# Reshaping a helical minibinder against a PRC-barrel protein

The starting design was an 87-residue minibinder that laid its second helix across the target, with its first and third helices reaching in from the sides. The target was a PRC-barrel domain-containing protein from Bacillaceae.

Target sequence: MRTFTELRGLPVVDLEDGYIAGYVCDACLDKNGRFTGLLLHEKGFFKKGRIVPSESICTIGKDGIMMKGRSTLKSLSEFREAYFLTSRRRIQYKEVFSAEGEKLGLLADVYFSEHLGTIVAYELTDGFFADMMEGKKKLDPPGTLTISKDAIVMDFIH

Starting design: LEEELEKVRRMLEDLYREVDKVEDEELEEEYIILYNTYTYVVYTPFTDEEKKQFIKEFKENFEKTLKKLLEKSGGSEEVKKLFDYLN

Structure prediction before any mutation:
Amino acid sequence: MRTFTELRGLPVVDLEDGYIAGYVCDACLDKNGRFTGLLLHEKGFFKKGRIVPSESICTIGKDGIMMKGRSTLKSLSEFREAYFLTSRRRIQYKEVFSAEGEKLGLLADVYFSEHLGTIVAYELTDGFFADMMEGKKKLDPPGTLTISKDAIVMDFIH
Amino acid sequence: LEEELEKVRRMLEDLYREVDKVEDEELEEEYIILYNTYTYVVYTPFTDEEKKQFIKEFKENFEKTLKKLLEKSGGSEEVKKLFDYLN
Repeated sequence: MRTFTELRGLPVVDLEDGYIAGYVCDACLDKNGRFTGLLLHEKGFFKKGRIVPSESICTIGKDGIMMKGRSTLKSLSEFREAYFLTSRRRIQYKEVFSAEGEKLGLLADVYFSEHLGTIVAYELTDGFFADMMEGKKKLDPPGTLTISKDAIVMDFIH
Repeated sequence: LEEELEKVRRMLEDLYREVDKVEDEELEEEYIILYNTYTYVVYTPFTDEEKKQFIKEFKENFEKTLKKLLEKSGGSEEVKKLFDYLN
């Protein structure tokens, strides 16, 4: 189980020929908090970047992420509706509420399964600088999760 | 050099706040290009000369994005303050 922070900067390698397609920059989630892809930085400065769809990820390894062939890469425009953990339409540090109206904290990070490439837990914090503060907690995936511009709602009933 | 990279990080955070308010697709794409490149520089063992080149090009691209943001924000005073980074 790896956090996105641990994955950031890792090379993404095309299994067909060993070519490095890019480096992990950000994670994309849908409005239900499901992992949909990784934003890559390509070699060179000021590139638009491309997205590895989640279904194209073969392995999340210790030192790299293995993908199907580069023909599966998508453009940023194909992910216009996605939320991003750290860059645009940012969900990091969004307020998280339970379906009962309790503030659970701020979203800090997500945990990935190395075998399935899926989100298996959420890390919450009490404050923006809470990497050194009490109040960090790890939540299992809720029954439903909804992301909006203003907040995240987690419903643990199911 | 590390101080200049930290300044770039601050420039990106301030830019994000203003771009997010406008909700413009073109500005969001430009922001992510800047953000993505900064992340690449942070996580790649570039030489000091390569980092200096990045910082120069970053400032040029940041200014271009700021000009579009100023126009699309209707002359926002908060956006005008971001031009101070270019002095």

The binder's first helix faced the target's positively charged R88, R90 and K149. The second crossed strand residues C25 and H41 and, together with the third, gathered around the target's loop phenylalanines, F45 and F46.

All structures and effects on binding here are a computer model's predictions, not measurements. Each variant was built on the best design so far, the incumbent, and compared with it.

## 1. Positions 13, 33, 34 and 50

The first variant changed the binder's E to S at position 13, I to L at 33, L to V at 34 and E to D at 50. E13 had formed a salt bridge with the target's R90, I33 and L34 had leaned on its F46, and E50 had grazed its F45.

With these replacements, the binder was expected to bind less tightly. S13 had no lasting contact, L33 lost I33's reach to the target's K47 and K48, and V34 only brushed F46. Any of these losses could have contributed.

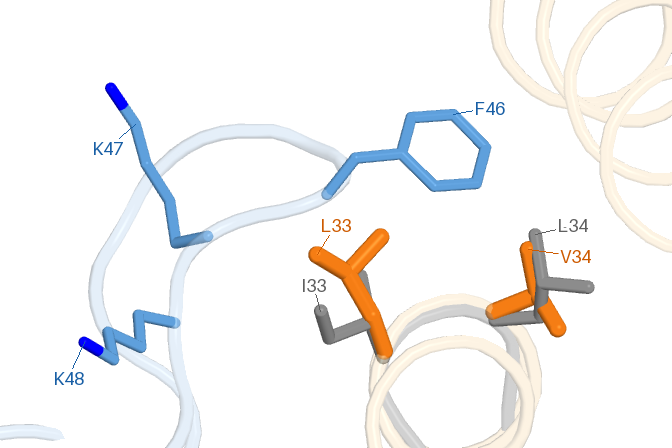
I to L at position 33 and L to V at 34 beside the target's F46, K47 and K48, with old side chains gray, new ones orange and target residues blue. These views use one predicted model apiece and draw its polar contacts as dashes; the text follows the consensus of the predictions, so the two can differ.

## 2. Positions 16, 33, 50 and 58

Next came Y to K at position 16, I to L at 33, E to K at 50 and F to R at 58. Y16 had rested on the target's R88 and R90, hydrogen bonding to R90's backbone. The other three had bordered its phenylalanine loop.

The predicted effect on binding was strongly negative. The model could not place the binder reliably. Adding positive charges against a lysine- and arginine-rich surface, while removing two aromatic rings, was a plausible cause.

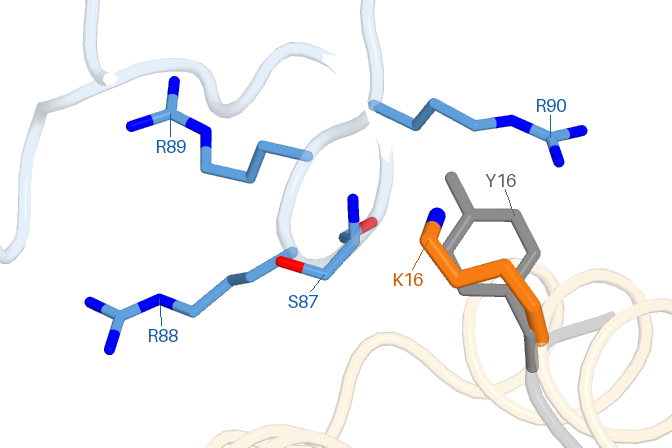
Y to K at position 16, with the target's S87, R88, R89 and R90.

## 3. Position 25

This variant changed E to Q at position 25, where the glutamate had made a salt bridge with the target's R80.

Applied to the incumbent, the replacement was predicted to be binding-neutral. Q25 still lay against R80 and hydrogen bonded to it, so a neutral polar partner apparently sufficed.

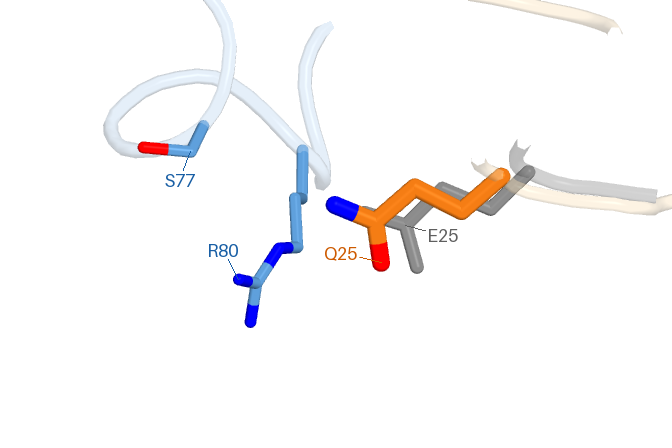
E to Q at position 25, with the target's S77 and R80.

## 4. Positions 36 and 42

N to L at position 36 was paired with V to M at 42, both in the second helix. N36 had touched the target's C25 and H41 and hydrogen bonded to its L40 backbone. V42 had no regular partner on the target.

Against the incumbent, the pair was computed to be stronger, and both replacements were carried forward. L36 gave up the hydrogen bond but added contact with the target's L39, while M42 stayed out of the interface. The extra packing may have helped, though neither change was tested alone.

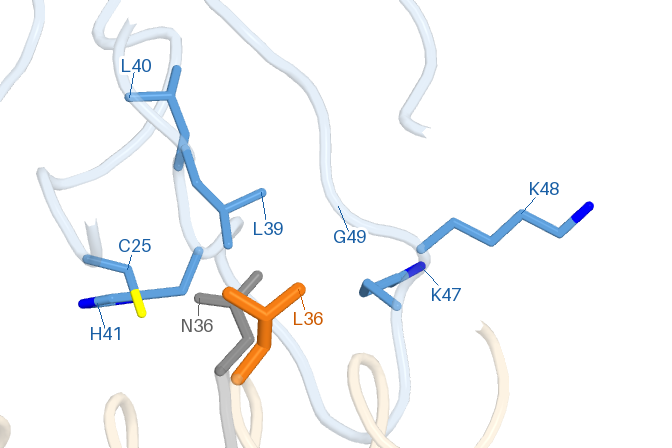
N to L at position 36, near the target's C25, L39, L40 and H41.

## 5. Position 32

I to V at position 32 trimmed a side chain that had sat against the target's L76 and R88.

One would expect this variant to bind more tightly than the incumbent, and it took over. V32 kept both partners, and the binder's E29 regained contact with L76. Perhaps the smaller side chain let the helix settle more comfortably.

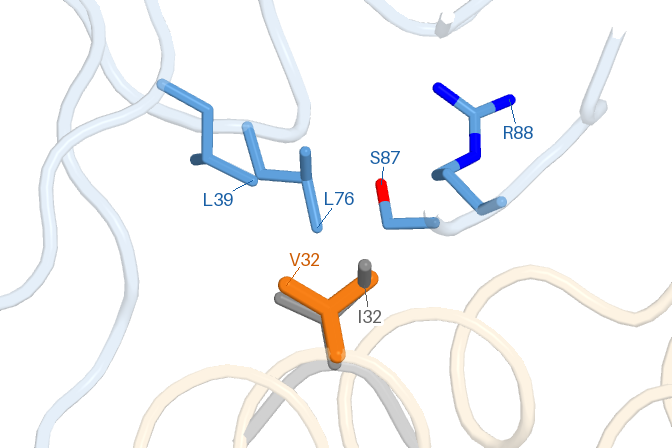
I to V at position 32, with the target's L39, L76, S87 and R88.

## 6. Positions 25, 31, 40 and 50

This variant combined E to K at position 25, Y to M at 31, Y to W at 40 and E to L at 50. On the target, E25 had paired with R80, Y31 had hydrogen bonded to R90, Y40 had lain along H41 and K43 to F45, and E50 had skimmed F45.

With these changes, modelled binding weakened. W40 and L50 kept their predecessors' contacts, but K25 lost the salt bridge and M31 traded its hydrogen bond for contact with R88. Poorer pairing with the arginines was one possible explanation.

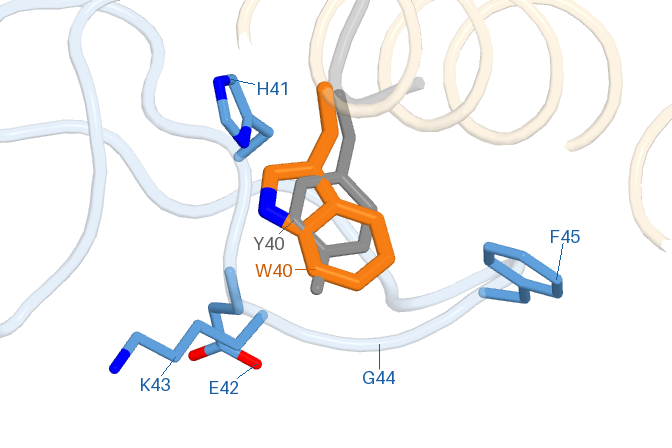
Y to W at position 40, along the target's H41 through F45.

## 7. Positions 35 and 37

Y to R at position 35 came with T to S at 37. Y35 had touched the target's C25, T86 and S87, hydrogen bonding to T86. T37 had nestled against its F45 and F46, hydrogen bonding to the F46 backbone.

With this pair, the binder was expected to bind less tightly. S37 preserved the threonine's contacts. R35 lost C25 and the hydrogen bond and brought a positive charge close to the target's R90, making it the likelier cause.

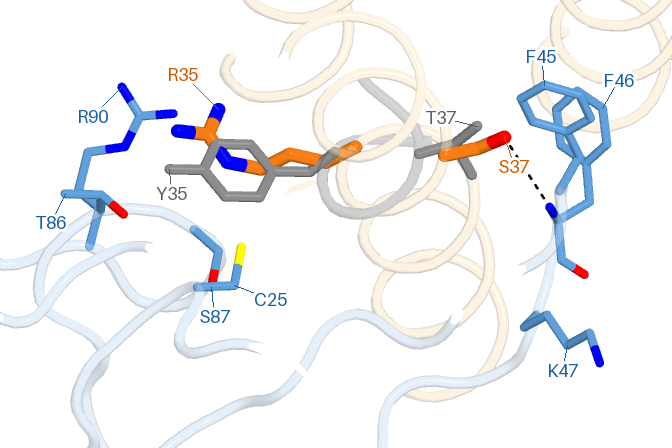
Y to R at position 35 and T to S at 37, near the target's F45, F46, T86 and R90.

## 8. Position 13

E to V at position 13 replaced the first-helix glutamate that had paired with the target's R90.

The predicted effect on binding was negative. V13 made no lasting contact, and a regained salt bridge between the binder's D20 and the target's K149 did not compensate. The link to R90 seemed to matter, and its loss may also have contributed in variant 1.

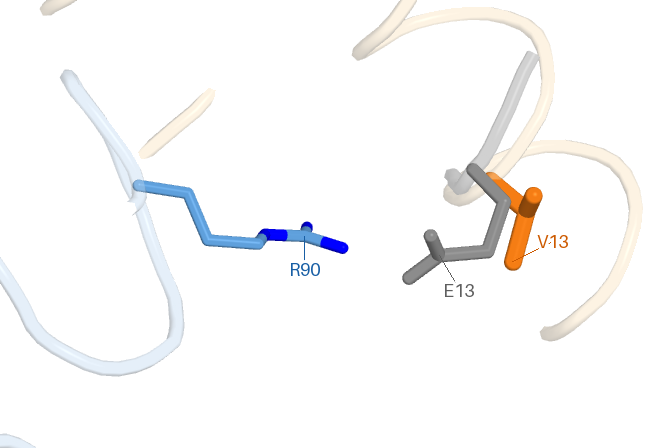
E to V at position 13, with the target's R90.

## 9. Position 33

I to R at position 33 altered a residue that had lain against the target's F46, K47 and K48.

Applied to the incumbent, this was computed to be binding-neutral. R33 still touched F46 and K48, despite sharing the lysine's charge. Arginine's long hydrocarbon stem may have stood in for isoleucine.

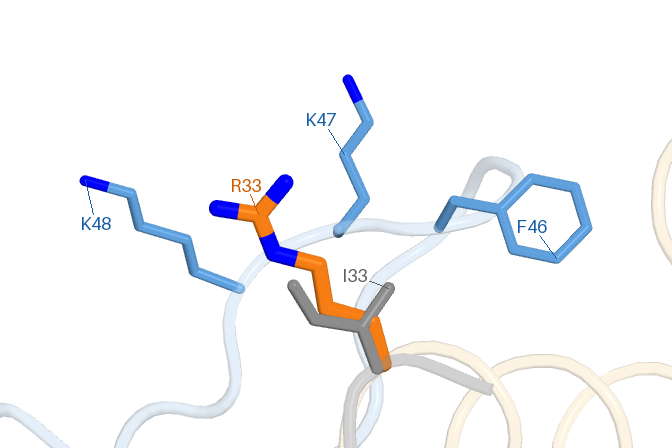
I to R at position 33, with the target's F46, K47 and K48.

## 10. Positions 16, 20, 25 and 46

Here the binder took Y to R at position 16, D to N at 20, E to D at 25 and F to Y at 46. On the target, Y16 had engaged R88 and R90, D20 had brushed R89 and K149, E25 had paired with R80, and the binder's F46 had touched F45.

Against the incumbent, the prediction was much weaker binding. Three replacements kept their contacts, but R16 lost R88 and the backbone hydrogen bond and placed its charge beside R90. The binder's Y31 also lost its bond to R90. As in variant 2, a positive residue at 16 was a suspect, though never isolated.

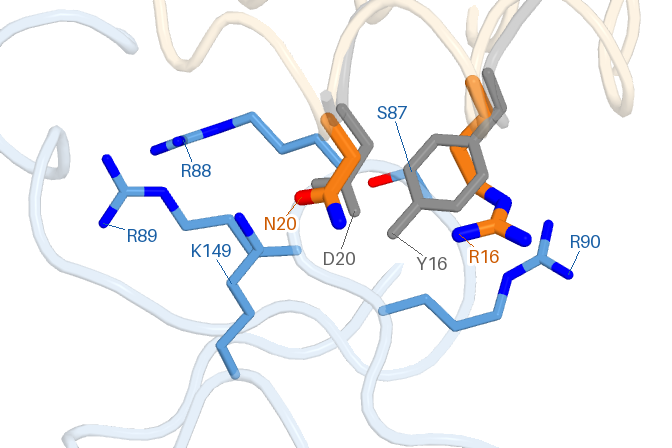
Y to R at position 16 and D to N at 20, near the target's R88, R89, R90 and K149.

## 11. Position 37

T to S at position 37 now appeared alone. The threonine had touched both target phenylalanines and hydrogen bonded to the F46 backbone.

One would expect this variant to bind about as tightly as the incumbent. S37 slipped away from F45 but kept the hydrogen bond, suggesting that the hydroxyl mattered more than the methyl. This also pointed to R35 as the problem in variant 7.

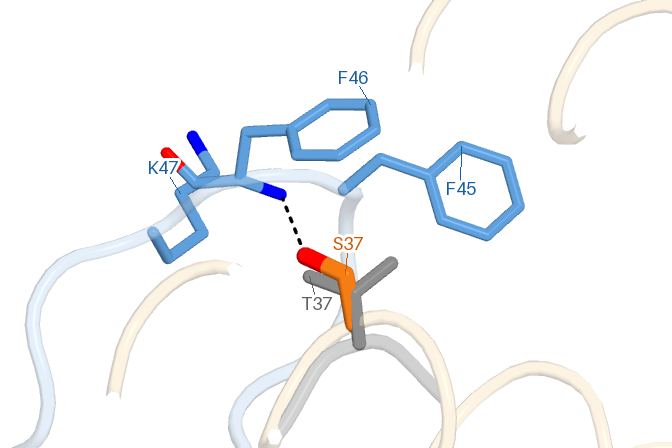
T to S at position 37, with the target's F45, F46 and K47.

## 12. Positions 23, 35, 36 and 46

This variant made E to G at position 23, Y to H at 35, L to S at 36 and F to Q at 46. On the target, E23 had paired with K149, Y35 had touched C25, T86 and S87, L36 had covered C25, L39 and H41, and the binder's F46 had met F45.

With these replacements, predicted binding improved, and all four entered the incumbent. H35 hydrogen bonded to the T86 backbone, S36 touched only C25, and G23 and Q46 largely left the interface. Meanwhile, the binder's T37 gained a hydrogen bond to H41, and D20 paired with K149. Smaller side chains may have let the helix reseat, but no single replacement could be credited.

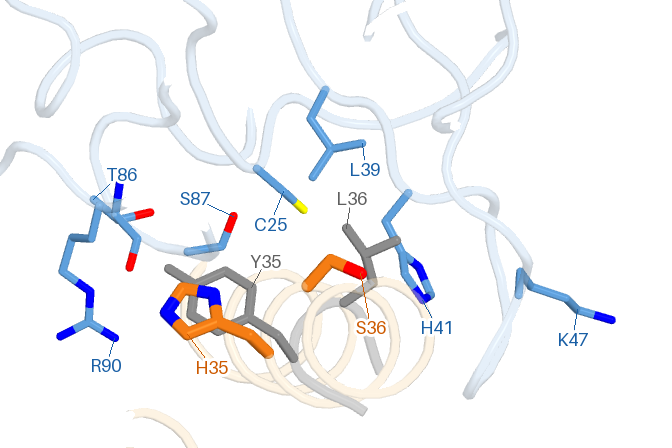
Y to H at position 35 and L to S at 36, near the target's C25, H41, T86 and S87.

## 13. Position 54

F to Y at position 54 added a hydroxyl to a third-helix ring that had rested on the target's F45 and F46.

With this replacement, the binder was expected to bind about as tightly. Y54 kept both contacts, presumably because the ring did the work.

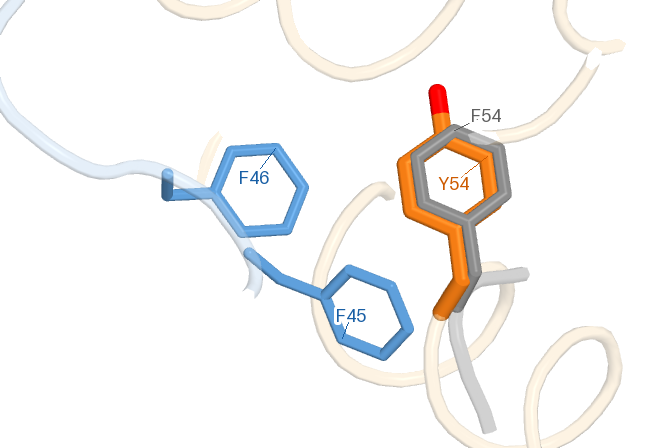
F to Y at position 54, with the target's F45 and F46.

## 14. Position 40

Y to Q at position 40 replaced a ring that had spanned the target's Y23, H41, K43 and F45.

The computed effect on binding was negative. Q40 hydrogen bonded to H41 and the G44 backbone but lost Y23, K43 and F45. The new bonds apparently could not make up for the ring's broad packing.

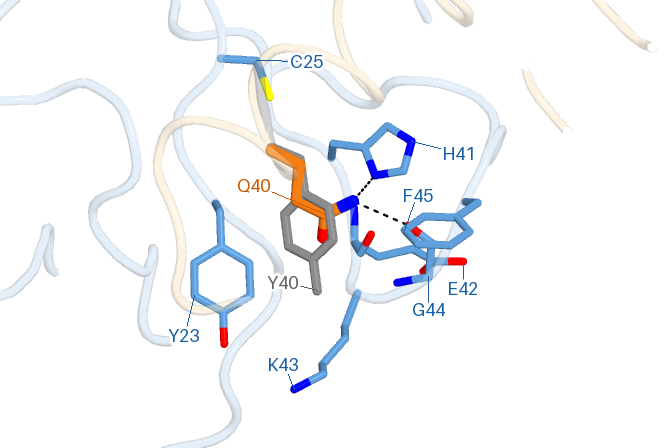
Y to Q at position 40, near the target's Y23, H41, K43, G44 and F45.

## 15. Position 33

I to T at position 33 shortened a side chain that had touched the target's F46 and K48.

Applied to the incumbent, the change was predicted to be binding-neutral. T33 kept only F46. Together with the arginine result, this suggested a forgiving position.

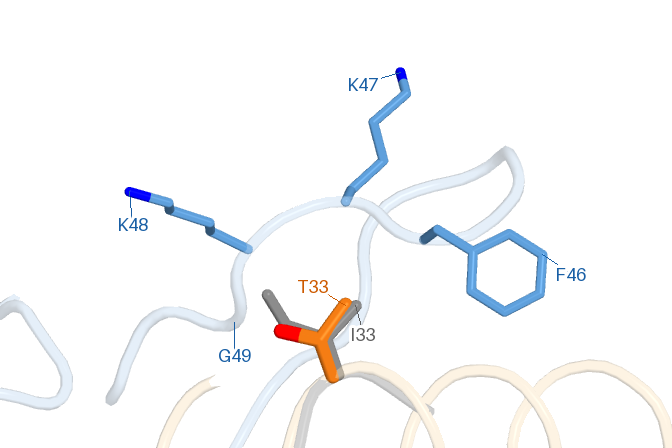
I to T at position 33, near the target's F46 and K48.

## 16. Positions 25 and 43

E to D at position 25 was combined with Y to A at 43. E25 had paired with the target's R80, and Y43 had leaned on its R8.

Against the incumbent, the pair was modelled as roughly equivalent. D25 kept the salt bridge and A43 still touched R8, so neither position seemed to need its longer side chain.

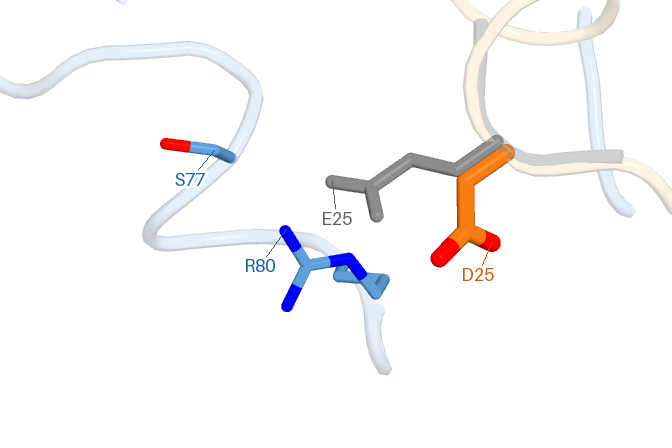
E to D at position 25, with the target's S77 and R80.

## 17. Positions 28, 35, 37 and 40

Four second-helix replacements came together: E to W at position 28, H to T at 35, T to W at 37 and Y to N at 40. On the target, E28 had grazed R88, H35 had hydrogen bonded to T86, T37 had done so to H41 and F46, and Y40 had stretched from Y23 to F45.

One would expect this variant to bind far more weakly than the incumbent. W28 gained packing against R88, but T35 and W37 lost those hydrogen bonds, and W37 and N40 touched only H41. Disrupting several central contacts at once probably unseated the helix.

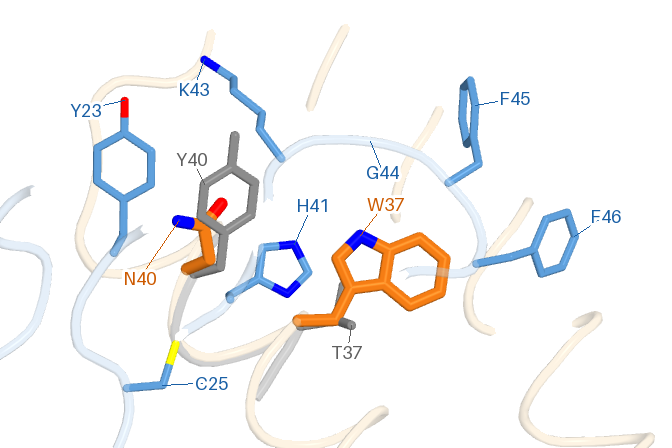
Y to N at position 40 and T to W at 37, near the target's Y23, H41, F45 and F46.

## 18. Position 53

Q to E at position 53 put a charge on a third-helix residue that had touched the target's F45.

With this replacement, predicted binding held steady. E53 kept the contact, probably through the hydrocarbon stem that both residues share.

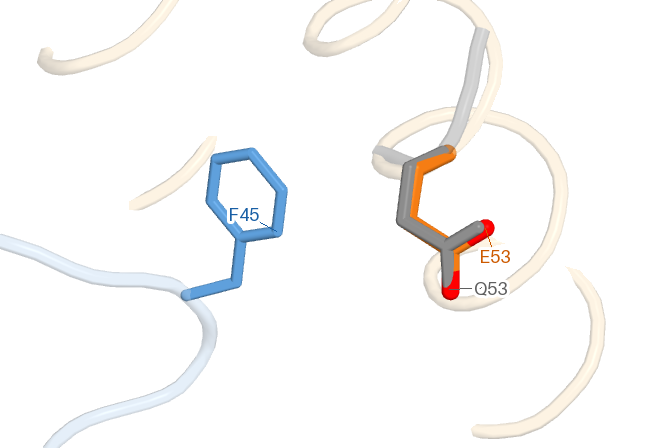
Q to E at position 53, with the target's F45.

## What this target wants

The best design was variant 12, predicted to bind far better than the start, with a confidently modelled interface. It carried G23, V32, H35, S36, M42 and Q46.

Final design: LEEELEKVRRMLEDLYREVDKVGDEELEEEYVILHSTYTYVMYTPQTDEEKKQFIKEFKENFEKTLKKLLEKSGGSEEVKKLFDYLN

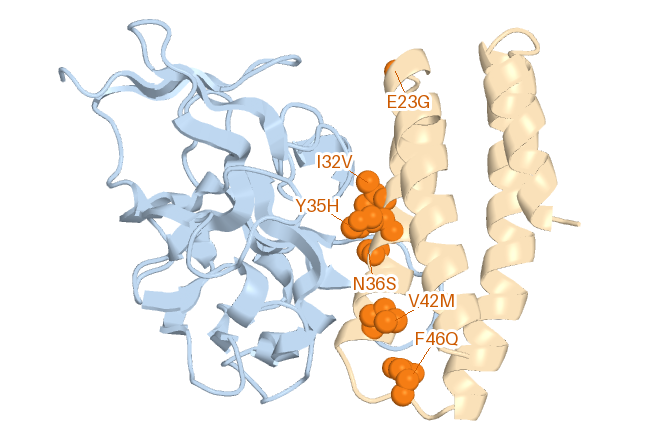
The final complex, with the target pale blue, the binder pale orange and side chains that differ from the start as orange spheres.

The predictions favored a second helix carrying valine at 32, a small hydroxyl-bearing residue at 37 for the target's F46 backbone, and tyrosine at 40 for broad packing. Histidine at 35 and serine at 36 suited the target's T86 and C25, though they were only tested in combination. The binder's L34, V41, F54 and F58 supplied hydrophobic cover for the target's phenylalanines.

At the target's R90, the predictions favored keeping the binder's E13, along with Y16 and Y31. Positions 25, 33, 43 and 53 tolerated the more modest or isolated replacements. The modelled results argued against positive charges at 16 or 35, bulk at 37, and smaller polar residues in place of the ring at 40.